Swapping residues in a nanobody against a Bacteroidales DUF4406 protein

The starting design is a 121-residue nanobody that sits with its CDR3 along a strand of the target, a DUF4406 domain-containing protein from Bacteroidales, and its framework against a neighboring helix and loop. All structures and outcomes here are computed predictions, not experimental measurements.

Target: MKWYISGKISGLPTDQVTAKFQQAEQQIRAFGHEPVNPINNGLGSEASWNEHLVADVALLLECDAIYLLKDWGDSRGSRIEANIAEECGLQIVHQPEYATYESRM

Starting nanobody: EVQLVESGGGVVQPGGSLRLSCAASGFTVSAVDMYWYRQAAGIERELIASILRDGSTNYVDSVKGRFTISRDNSENTMYLQMNSLRAEDTGLYYCAALLRVPGTNTLFFYWGQGTLVTVSS

Predicted complex (target, then binder):
């Protein structure tokens, strides 16, 4: 199945965003599914936020599921994508929590 | 209520074998994607094997040819057969299932508490 990666991009360093989405790709492949990474949606820096959103929604709607990264709730774009996925009947998969990065006693 | 209970861990010498069990309740093991993870001290929990509801299996390279994931639908239990064990296989082993939240399109990972495997001479 194809899984669209959705998470926070705006307000983060480019190298951190790239690494975060590449890690998500590896996780999805390990789950036995095909990742769709929207980071390279073909639009340049002059494209508006809305133009990026339209391109990303087009990729999303080609997928069977949305893979919501841990920070998705802090991203307006990711919240919109999650709502579209829900209303269009895509599966919604939350990125699992790992103890050594996020857990505290 | 959904529960996953791992068992079968223990202390074994290098080259030895263990079979881990994951007894499931609250869902049918053949109806969902299921996974084995392991966690060594100070390291992020890693996926090592999967069995999808269509019966297909996947393994990470470090365990291919040594570990076999399987399930027994009559006992509602998933297994991990571990052969040719090495010191680097030492860790806490978790089973997980990707389950749908009732009434939604949402899937969550549900985890067992883990079973400890120690490989030492």
């Amino acid at each position: 199945m194809k899984w669209y990666i959705s998470g926070k991009i705006s307000g983060l360093p480019t190298d951190q965003v790239t690494a975060k989405f590449q890690q998500a790709e590896q996780q999805i492949r390990a789950f036995g599914h095909e990742p769709v990474n929207p980071i390279n949606n073909g639009l340049g820096s002059e494209a508006s936020w809305n133009e990026h959103l339209v391109a990303d929604v087009a990729l999303l709607l080609e997928c069977d599921a949305i893979y919501l990264l841990k920070d998705w709730g802090d991203s307006r774009g990711s919240r919109i994508e999650a709502n579209i996925a829900e209303e269009c009947g895509l599966q919604i998969v939350h990125q699992p929590e790992y103890a050594t990065y996020e857990s505290r006693m | 209520e959904v529960q996953l209970v791992e068992s079968g861990g223990g202390v074994v010498q290098p080259g030895g074998s263990l079979r881990l069990s994951c007894a499931a309740s609250g869902f049918t093991v053949s109806a969902v994607d299921m996974y084995w993870y392991r966690q060594a001290a100070g390291i992020e929990r890693e996926l090592i094997a999967s069995i999808l509801r269509d019966g297909s299996t996947n393994y990470v390279d470090s365990v291919k040819g040594r570990f076999t994931i399987s399930r027994d639908n009559s006992e509602n239990t998933m297994y991990l057969q571990m052969n040719s064990l090495r010191a680097e296989d030492t860790g806490l082993y978790y089973c997980a299932a990707l389950l749908r939240v009732p009434g939604t399109n949402t899937l969550f990972f549900y985890w067992g508490q883990g079973t400890l495997v120690t490989v030492s001479s």

Numbering runs sequentially along each chain, without an antibody scheme, and residues are the nanobody's unless marked as the target's. In CDR3, N105 and L107 form backbone hydrogen bonds with target I92. Y35, L47 and F109 gather around target F31, while Y37, E44 and R45 meet target Y98. Each round is compared with the working design, meaning the best one so far.

Round 1 makes two CDR3 swaps, R100->H and N105->I. R100 has no lasting target contact, while N105 lies against target I92 and also hydrogen-bonds to the backbone of target L90. Predicted affinity is compromised, so the pair is dropped. The variant cannot be placed reliably on the target. Losing the asparagine's polar side chain is a plausible cause, but neither swap is tested alone.

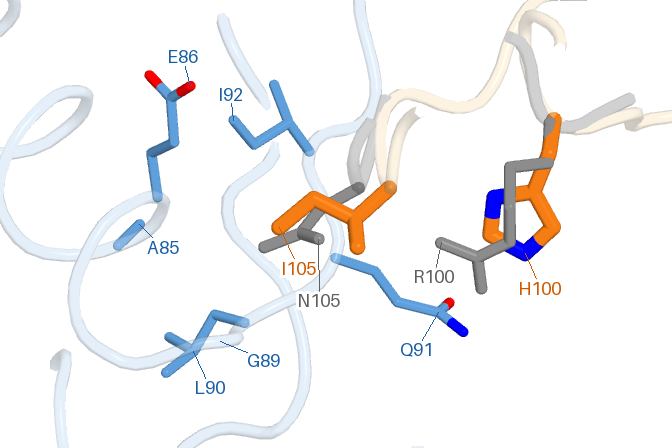
N105->I and R100->H, with old side chains gray, new ones orange, and target A85, E86 and G89 through I92 blue. The close-ups each come from a single predicted structure, whose polar contacts are dashed; a bond that most other predictions lack is treated as absent in the text.

Round 2 combines Y35->I in CDR1 with L98->F in CDR3. Y35 rests on target F31, and L98 grazes target W3 and V93. The nanobody is now predicted to bind less readily, and both swaps are discarded. No dependable binding position emerges. Either the lost ring at 35 or the added bulk at 98 could be responsible.

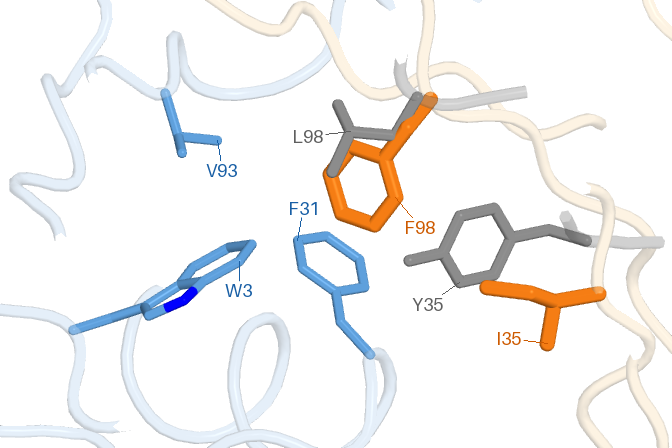
Y35->I and L98->F with target W3, F31 and V93.

Round 3 tries S50->E in CDR2, where the serine just brushes target A30. Modelled affinity sinks below that of the working design, so serine stays. The placement is again uncertain, though a longer, charged side chain may fit poorly against the end of the target helix.

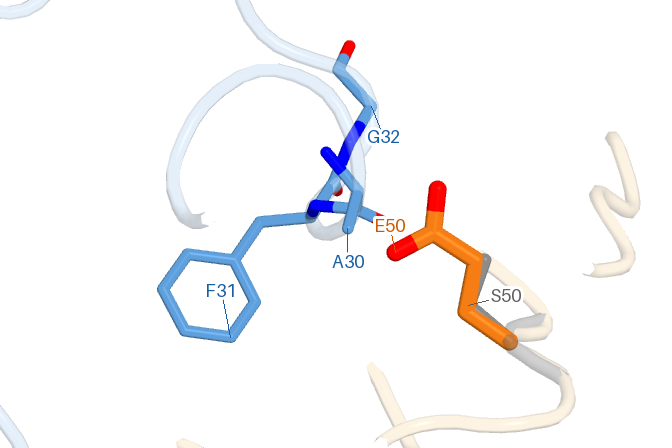
S50->E laid onto the earlier design's pose, with target A30, F31 and G32.

Round 4 makes S30->R at a CDR1 position with no regular target partner. Predicted affinity is essentially unaltered, and the swap is not kept. Arginine finds no partner either, which probably explains why its charge matters so little.

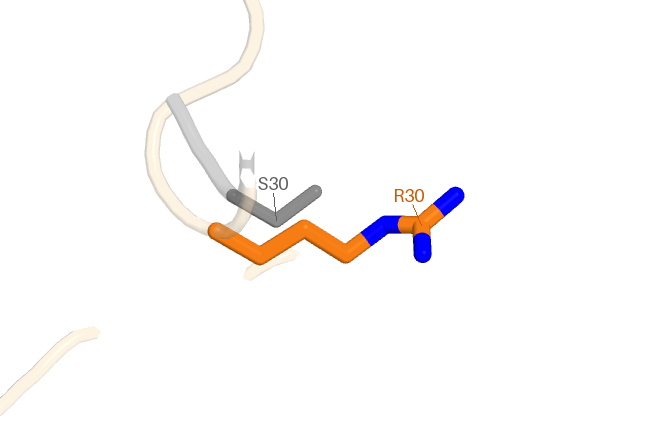
S30->R, with no target residue close enough to draw.

Round 5 tries L107->Y. Besides its backbone pairing, the leucine lies across target Q91 and V93. The nanobody is now expected to bind more readily, and Y107 joins the working design. Tyrosine keeps those contacts and adds a backbone hydrogen bond with target H94, although N105 loses its bond to target L90. The larger residue may seat the loop so that it pairs further along the strand.

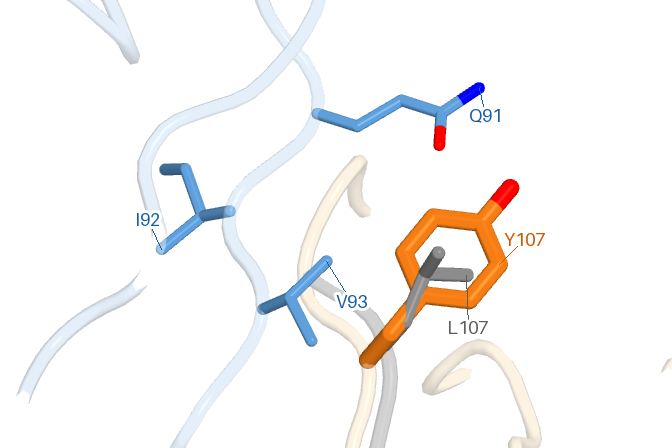
L107->Y with target Q91, I92 and V93.

Round 6 pairs F108->L with F109->W. F108 leans on target H94, and F109 on target F31 and P96. Computed affinity rises above that of the working design, and both swaps carry forward. L108 has no stable contact, while W109 keeps both partners and hydrogen-bonds to the backbone of target H94. N105 regains its bond to target L90 and settles against target L90 and I92, but Y107 lets go of target V93 and H94, and L98 of target W3. Tryptophan's ring NH offers a likely explanation, though this round cannot divide the credit.

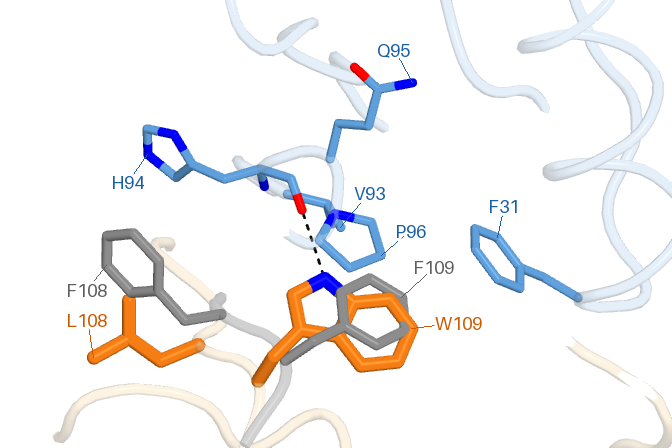
F108->L and F109->W with target F31 and V93 through P96.

Round 7 makes L52->I in CDR2, where leucine sits against target G32. Predicted affinity is improved, and I52 is kept. Isoleucine contacts target H33, and L98 returns to target W3. Branching closer to the backbone may suit the shape of this target loop.

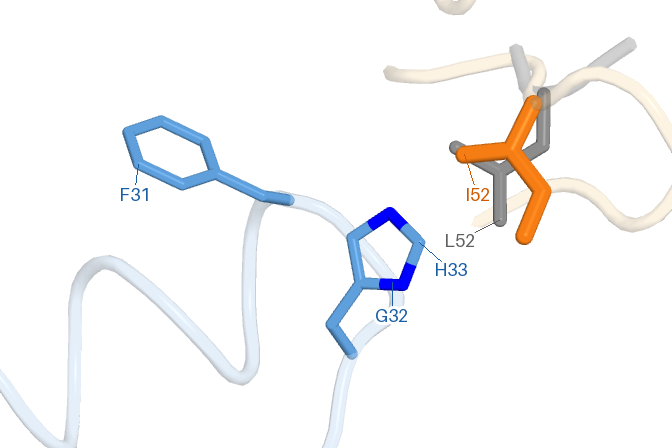
L52->I with target F31, G32 and H33.

Round 8 swaps R53->Y and N58->I, both in CDR2. R53 only skims target M1 and Q91, as N58 does target R29, A30 and G32. The nanobody is predicted to bind about as before, so neither is adopted. Y53 now rests on target M1 and H33, and I58 on target A30 and G32. The contacts do not explain why this fuller packing brings no gain.

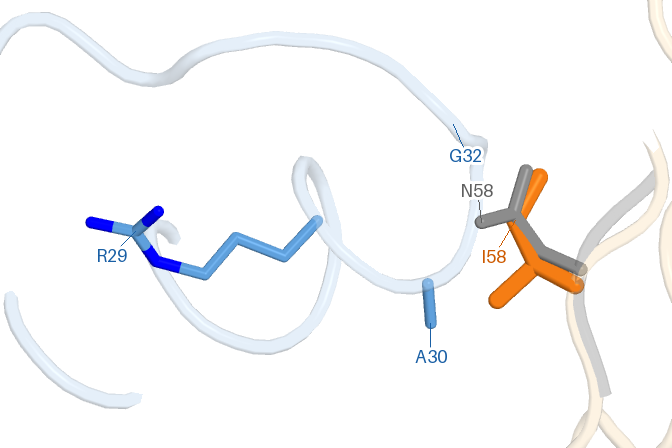
N58->I with target R29, A30 and G32.

Round 9 reverses an earlier swap with Y107->L. The tyrosine currently touches target Q91 and pairs with the backbone of target I92. Modelled affinity stays roughly level, and Y107 remains. Leucine keeps the pairing and leans on target V93 instead, while L98 leaves target W3. Tyrosine's advantage may have faded when its bond to target H94 disappeared in round 6.

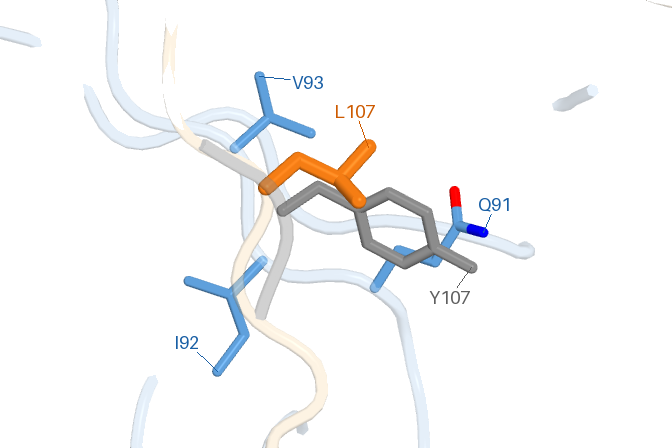
Y107->L with target Q91, I92 and V93.

Round 10 tries L108->P, where leucine makes only glancing contact with target H94. Predicted affinity is improved, and P108 enters the working design. Proline has no consistent target contact, but Y35 gains a hydrogen bond to the backbone of target F31. The benefit is probably indirect, since proline restricts the backbone and may hold CDR3 in a useful shape.

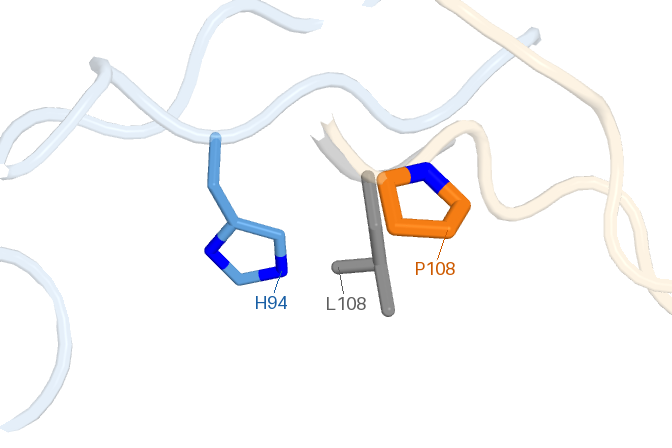
L108->P with target H94.

Round 11 makes I52->F, with the isoleucine now lying against target G32 and H33. The nanobody is predicted to bind far less readily, so I52 stays. Phenylalanine contacts target F31 and G32 instead. D33 loses a hydrogen bond to target H33, Y35 loses its bond to target F31, and S50 comes away from that same residue. The ring seems too bulky to fit without disturbing its neighbors.

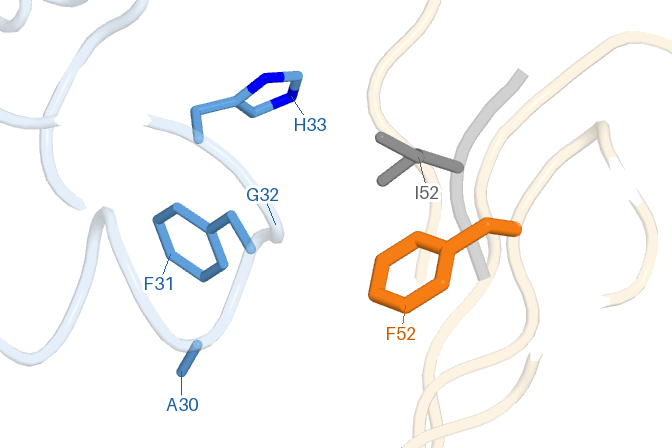
I52->F with target A30, F31, G32 and H33.

Round 12 combines Y35->Q and I52->L. Y35 both touches and hydrogen-bonds to target F31, and I52 covers target G32 and H33. Computed affinity falls below that of the working design, and the pair is dropped. Both new residues keep the packing, but the hydrogen bond from 35 goes, as do R53's bond to target Q91 and Y37's contact with target Y98. New contacts, including a bond from S50 to the backbone of target F31, apparently fail to compensate. Either swap could carry the cost.

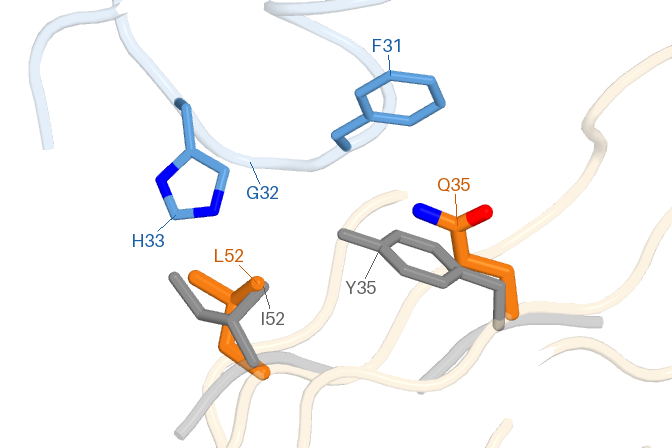
Y35->Q and I52->L with target F31, G32 and H33.

Round 13 tries W109->F alone. The tryptophan lies against target F31 and P96 and bonds to the backbone of target H94. Predicted affinity is compromised, so W109 is retained. Phenylalanine keeps the packing but has no side-chain donor for the bond, and N105 also slips off target G89. This isolates a benefit from tryptophan, probably through its ring NH.

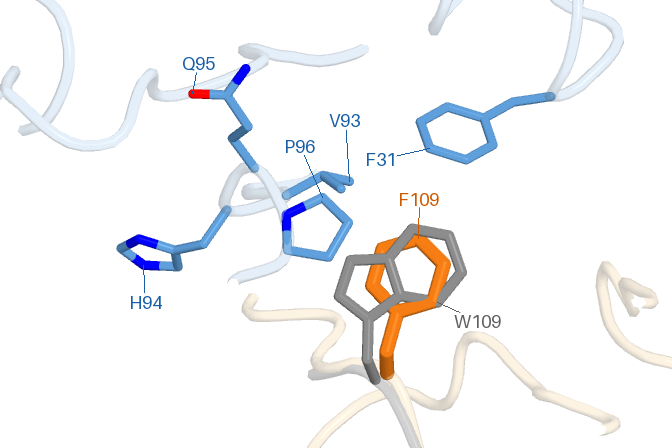
W109->F with target F31 and V93 through P96.

Round 14 repeats Y107->L, now next to P108. Tyrosine still touches target Q91 and pairs with target I92. The nanobody is expected to bind much as before, and Y107 stays. Leucine preserves both interactions, while elsewhere some framework contacts appear and some CDR2 contacts go. In this setting, the backbone pairing seems to matter more than the choice between these side chains.

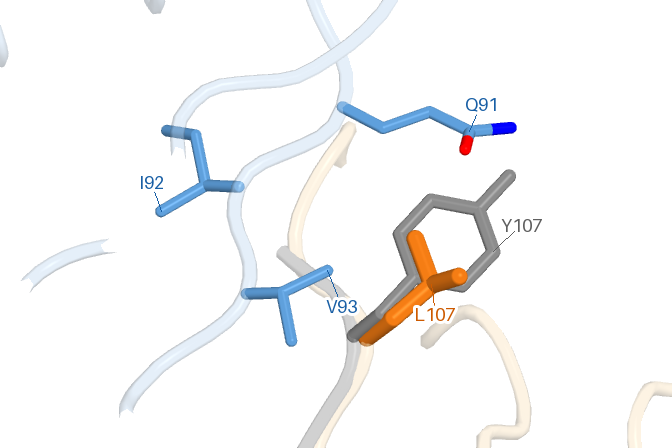
Y107->L with target Q91, I92 and V93.

Round 15 makes I52->Y, again replacing the residue over target G32 and H33. Modelled affinity sinks far below that of the working design, and the swap is rejected. Tyrosine touches target F31 and G32 and bonds to the backbone of target A30, but the nanobody shifts. D33 and R53 lose their bonds to target H33 and Q91, and S50 leaves target F31. As with phenylalanine, bulk is the likely problem.

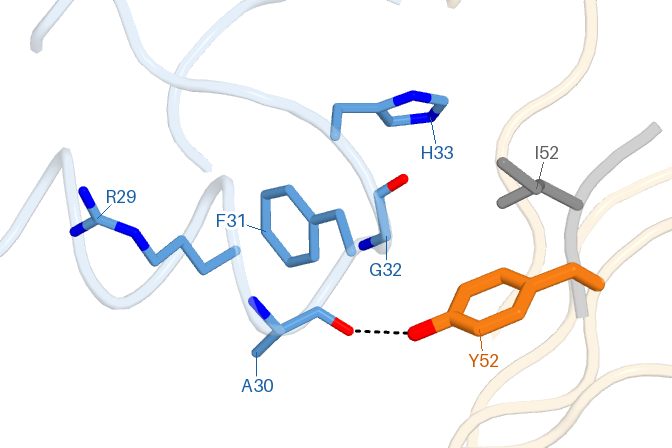
I52->Y with target R29 through H33.

Round 16 pairs S50->F with W109->M. S50 now bonds to the backbone of target A30 and touches target F31, while W109 engages target F31, H94 and P96. Predicted affinity is severely compromised, and neither is kept. The nanobody docks differently, with F50 on target F31 and V93, and M109 on target P96 and E97. Both swaps remove a hydrogen-bonding group and reshape the surface around target F31, so either could contribute.

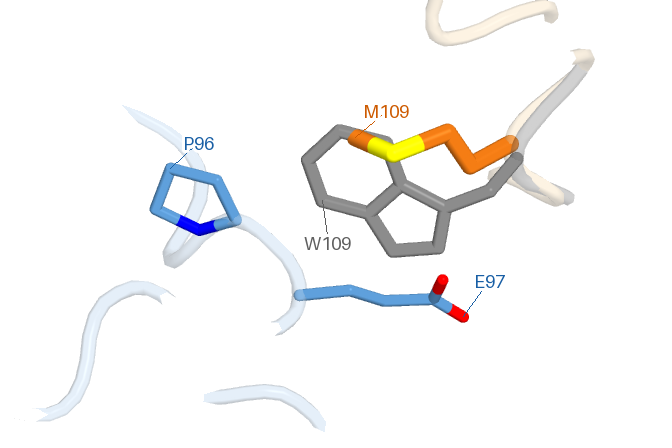
W109->M with target P96 and E97, the old binder laid onto the new pose.

Round 17 tries Y107->P at the residue that touches target Q91 and pairs with target I92. The nanobody is predicted to bind far less readily, so tyrosine remains. There is no trustworthy arrangement to inspect. Proline lacks a backbone NH and fits strands poorly, so it probably breaks the pairing that leucine and tyrosine both support.

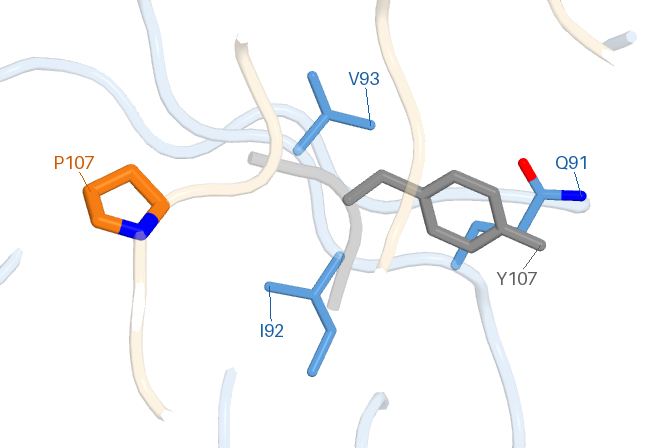
Y107->P laid onto the earlier design's pose, with target Q91, I92 and V93.

Round 18 makes I52->L alone, at the contact with target G32 and H33. Computed affinity drops below that of the working design, and I52 stays. Leucine reaches the same residues, but Y35 and R53 lose their bonds to target F31 and Q91. This agrees with round 7 and suggests that shape matters even at equal size. It also means round 12 cannot be pinned on Y35->Q.

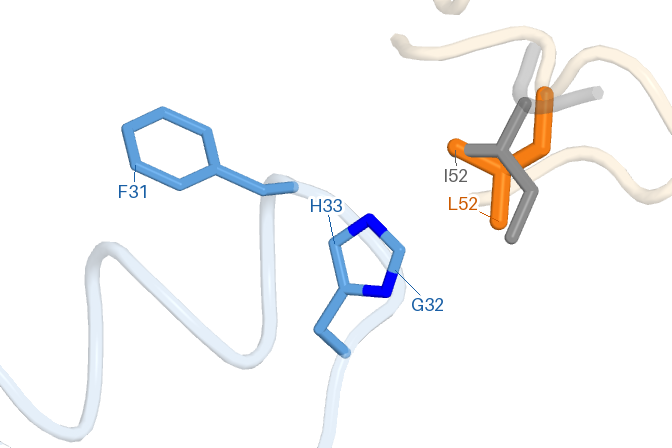
I52->L with target F31, G32 and H33.

Round 19 tries I52->V at that same contact with target G32 and H33. Predicted affinity is about unaltered, and isoleucine is retained. Valine keeps both partners and the framework picks up contacts with target Y101 and S103, while Y35 loses its hydrogen bond and L98 leaves target W3. Losing the Y35 bond therefore need not be costly. Valine and isoleucine both branch at the beta carbon, which may be what sets them apart from leucine and the aromatics.

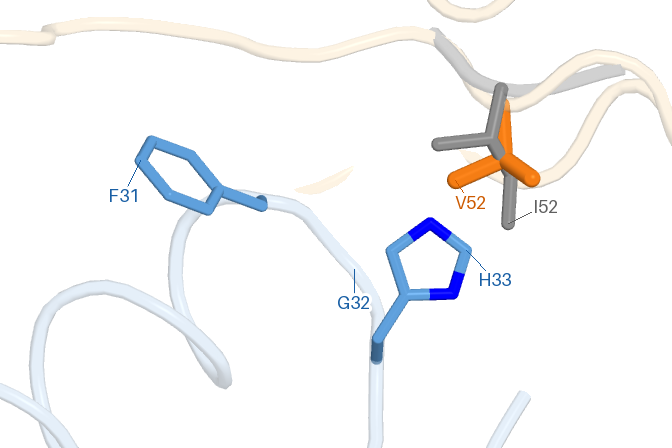
I52->V with target F31, G32 and H33.

The best design overall is the one from round 10. It carries L52->I, L107->Y, F108->P (by way of leucine) and F109->W, has a confidently modelled interface, and is predicted to bind far better than the start.

Final nanobody: EVQLVESGGGVVQPGGSLRLSCAASGFTVSAVDMYWYRQAAGIERELIASIIRDGSTNYVDSVKGRFTISRDNSENTMYLQMNSLRAEDTGLYYCAALLRVPGTNTYPWYWGQGTLVTVSS

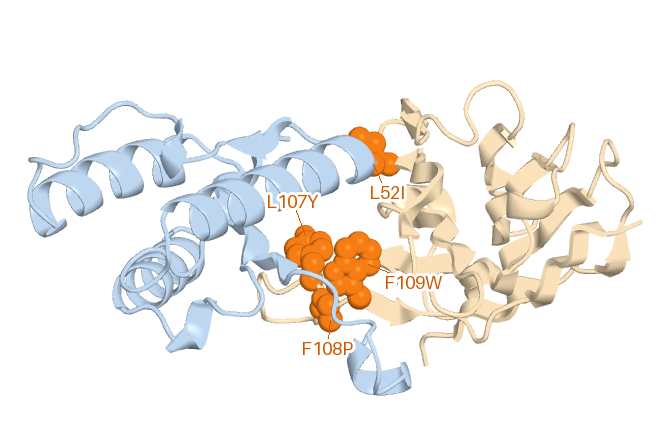
The final complex, with the target pale blue, the binder pale orange, and side chains that differ from the start as orange spheres.

Against this target, the predictions favor a CDR3 that pairs with the backbone of target I92 through positions 105 and 107. Asparagine at 105 also bonds to the backbone of target E86 and L90, and either tyrosine or leucine serves at 107 once the other swaps are in place. Proline is preferred at 108, and tryptophan at 109, where it can meet target F31 and P96 while bonding to target H94.

Around target A30 through H33, they favor a small serine at 50 and a beta-branched isoleucine or valine at 52, with Y35 and L47 left against target F31. D33, R53 and L98 add contacts with target H33, Q91 and W3 respectively. Framework Y37, E44, R45 and W111 surround target Y98, and R45 forms a salt bridge with target E102, though no swap tests that patch. The changes predicted to hurt most on their own are an aromatic ring at 52 and proline at 107, with leucine at 52, glutamate at 50 and phenylalanine at 109 also worth avoiding.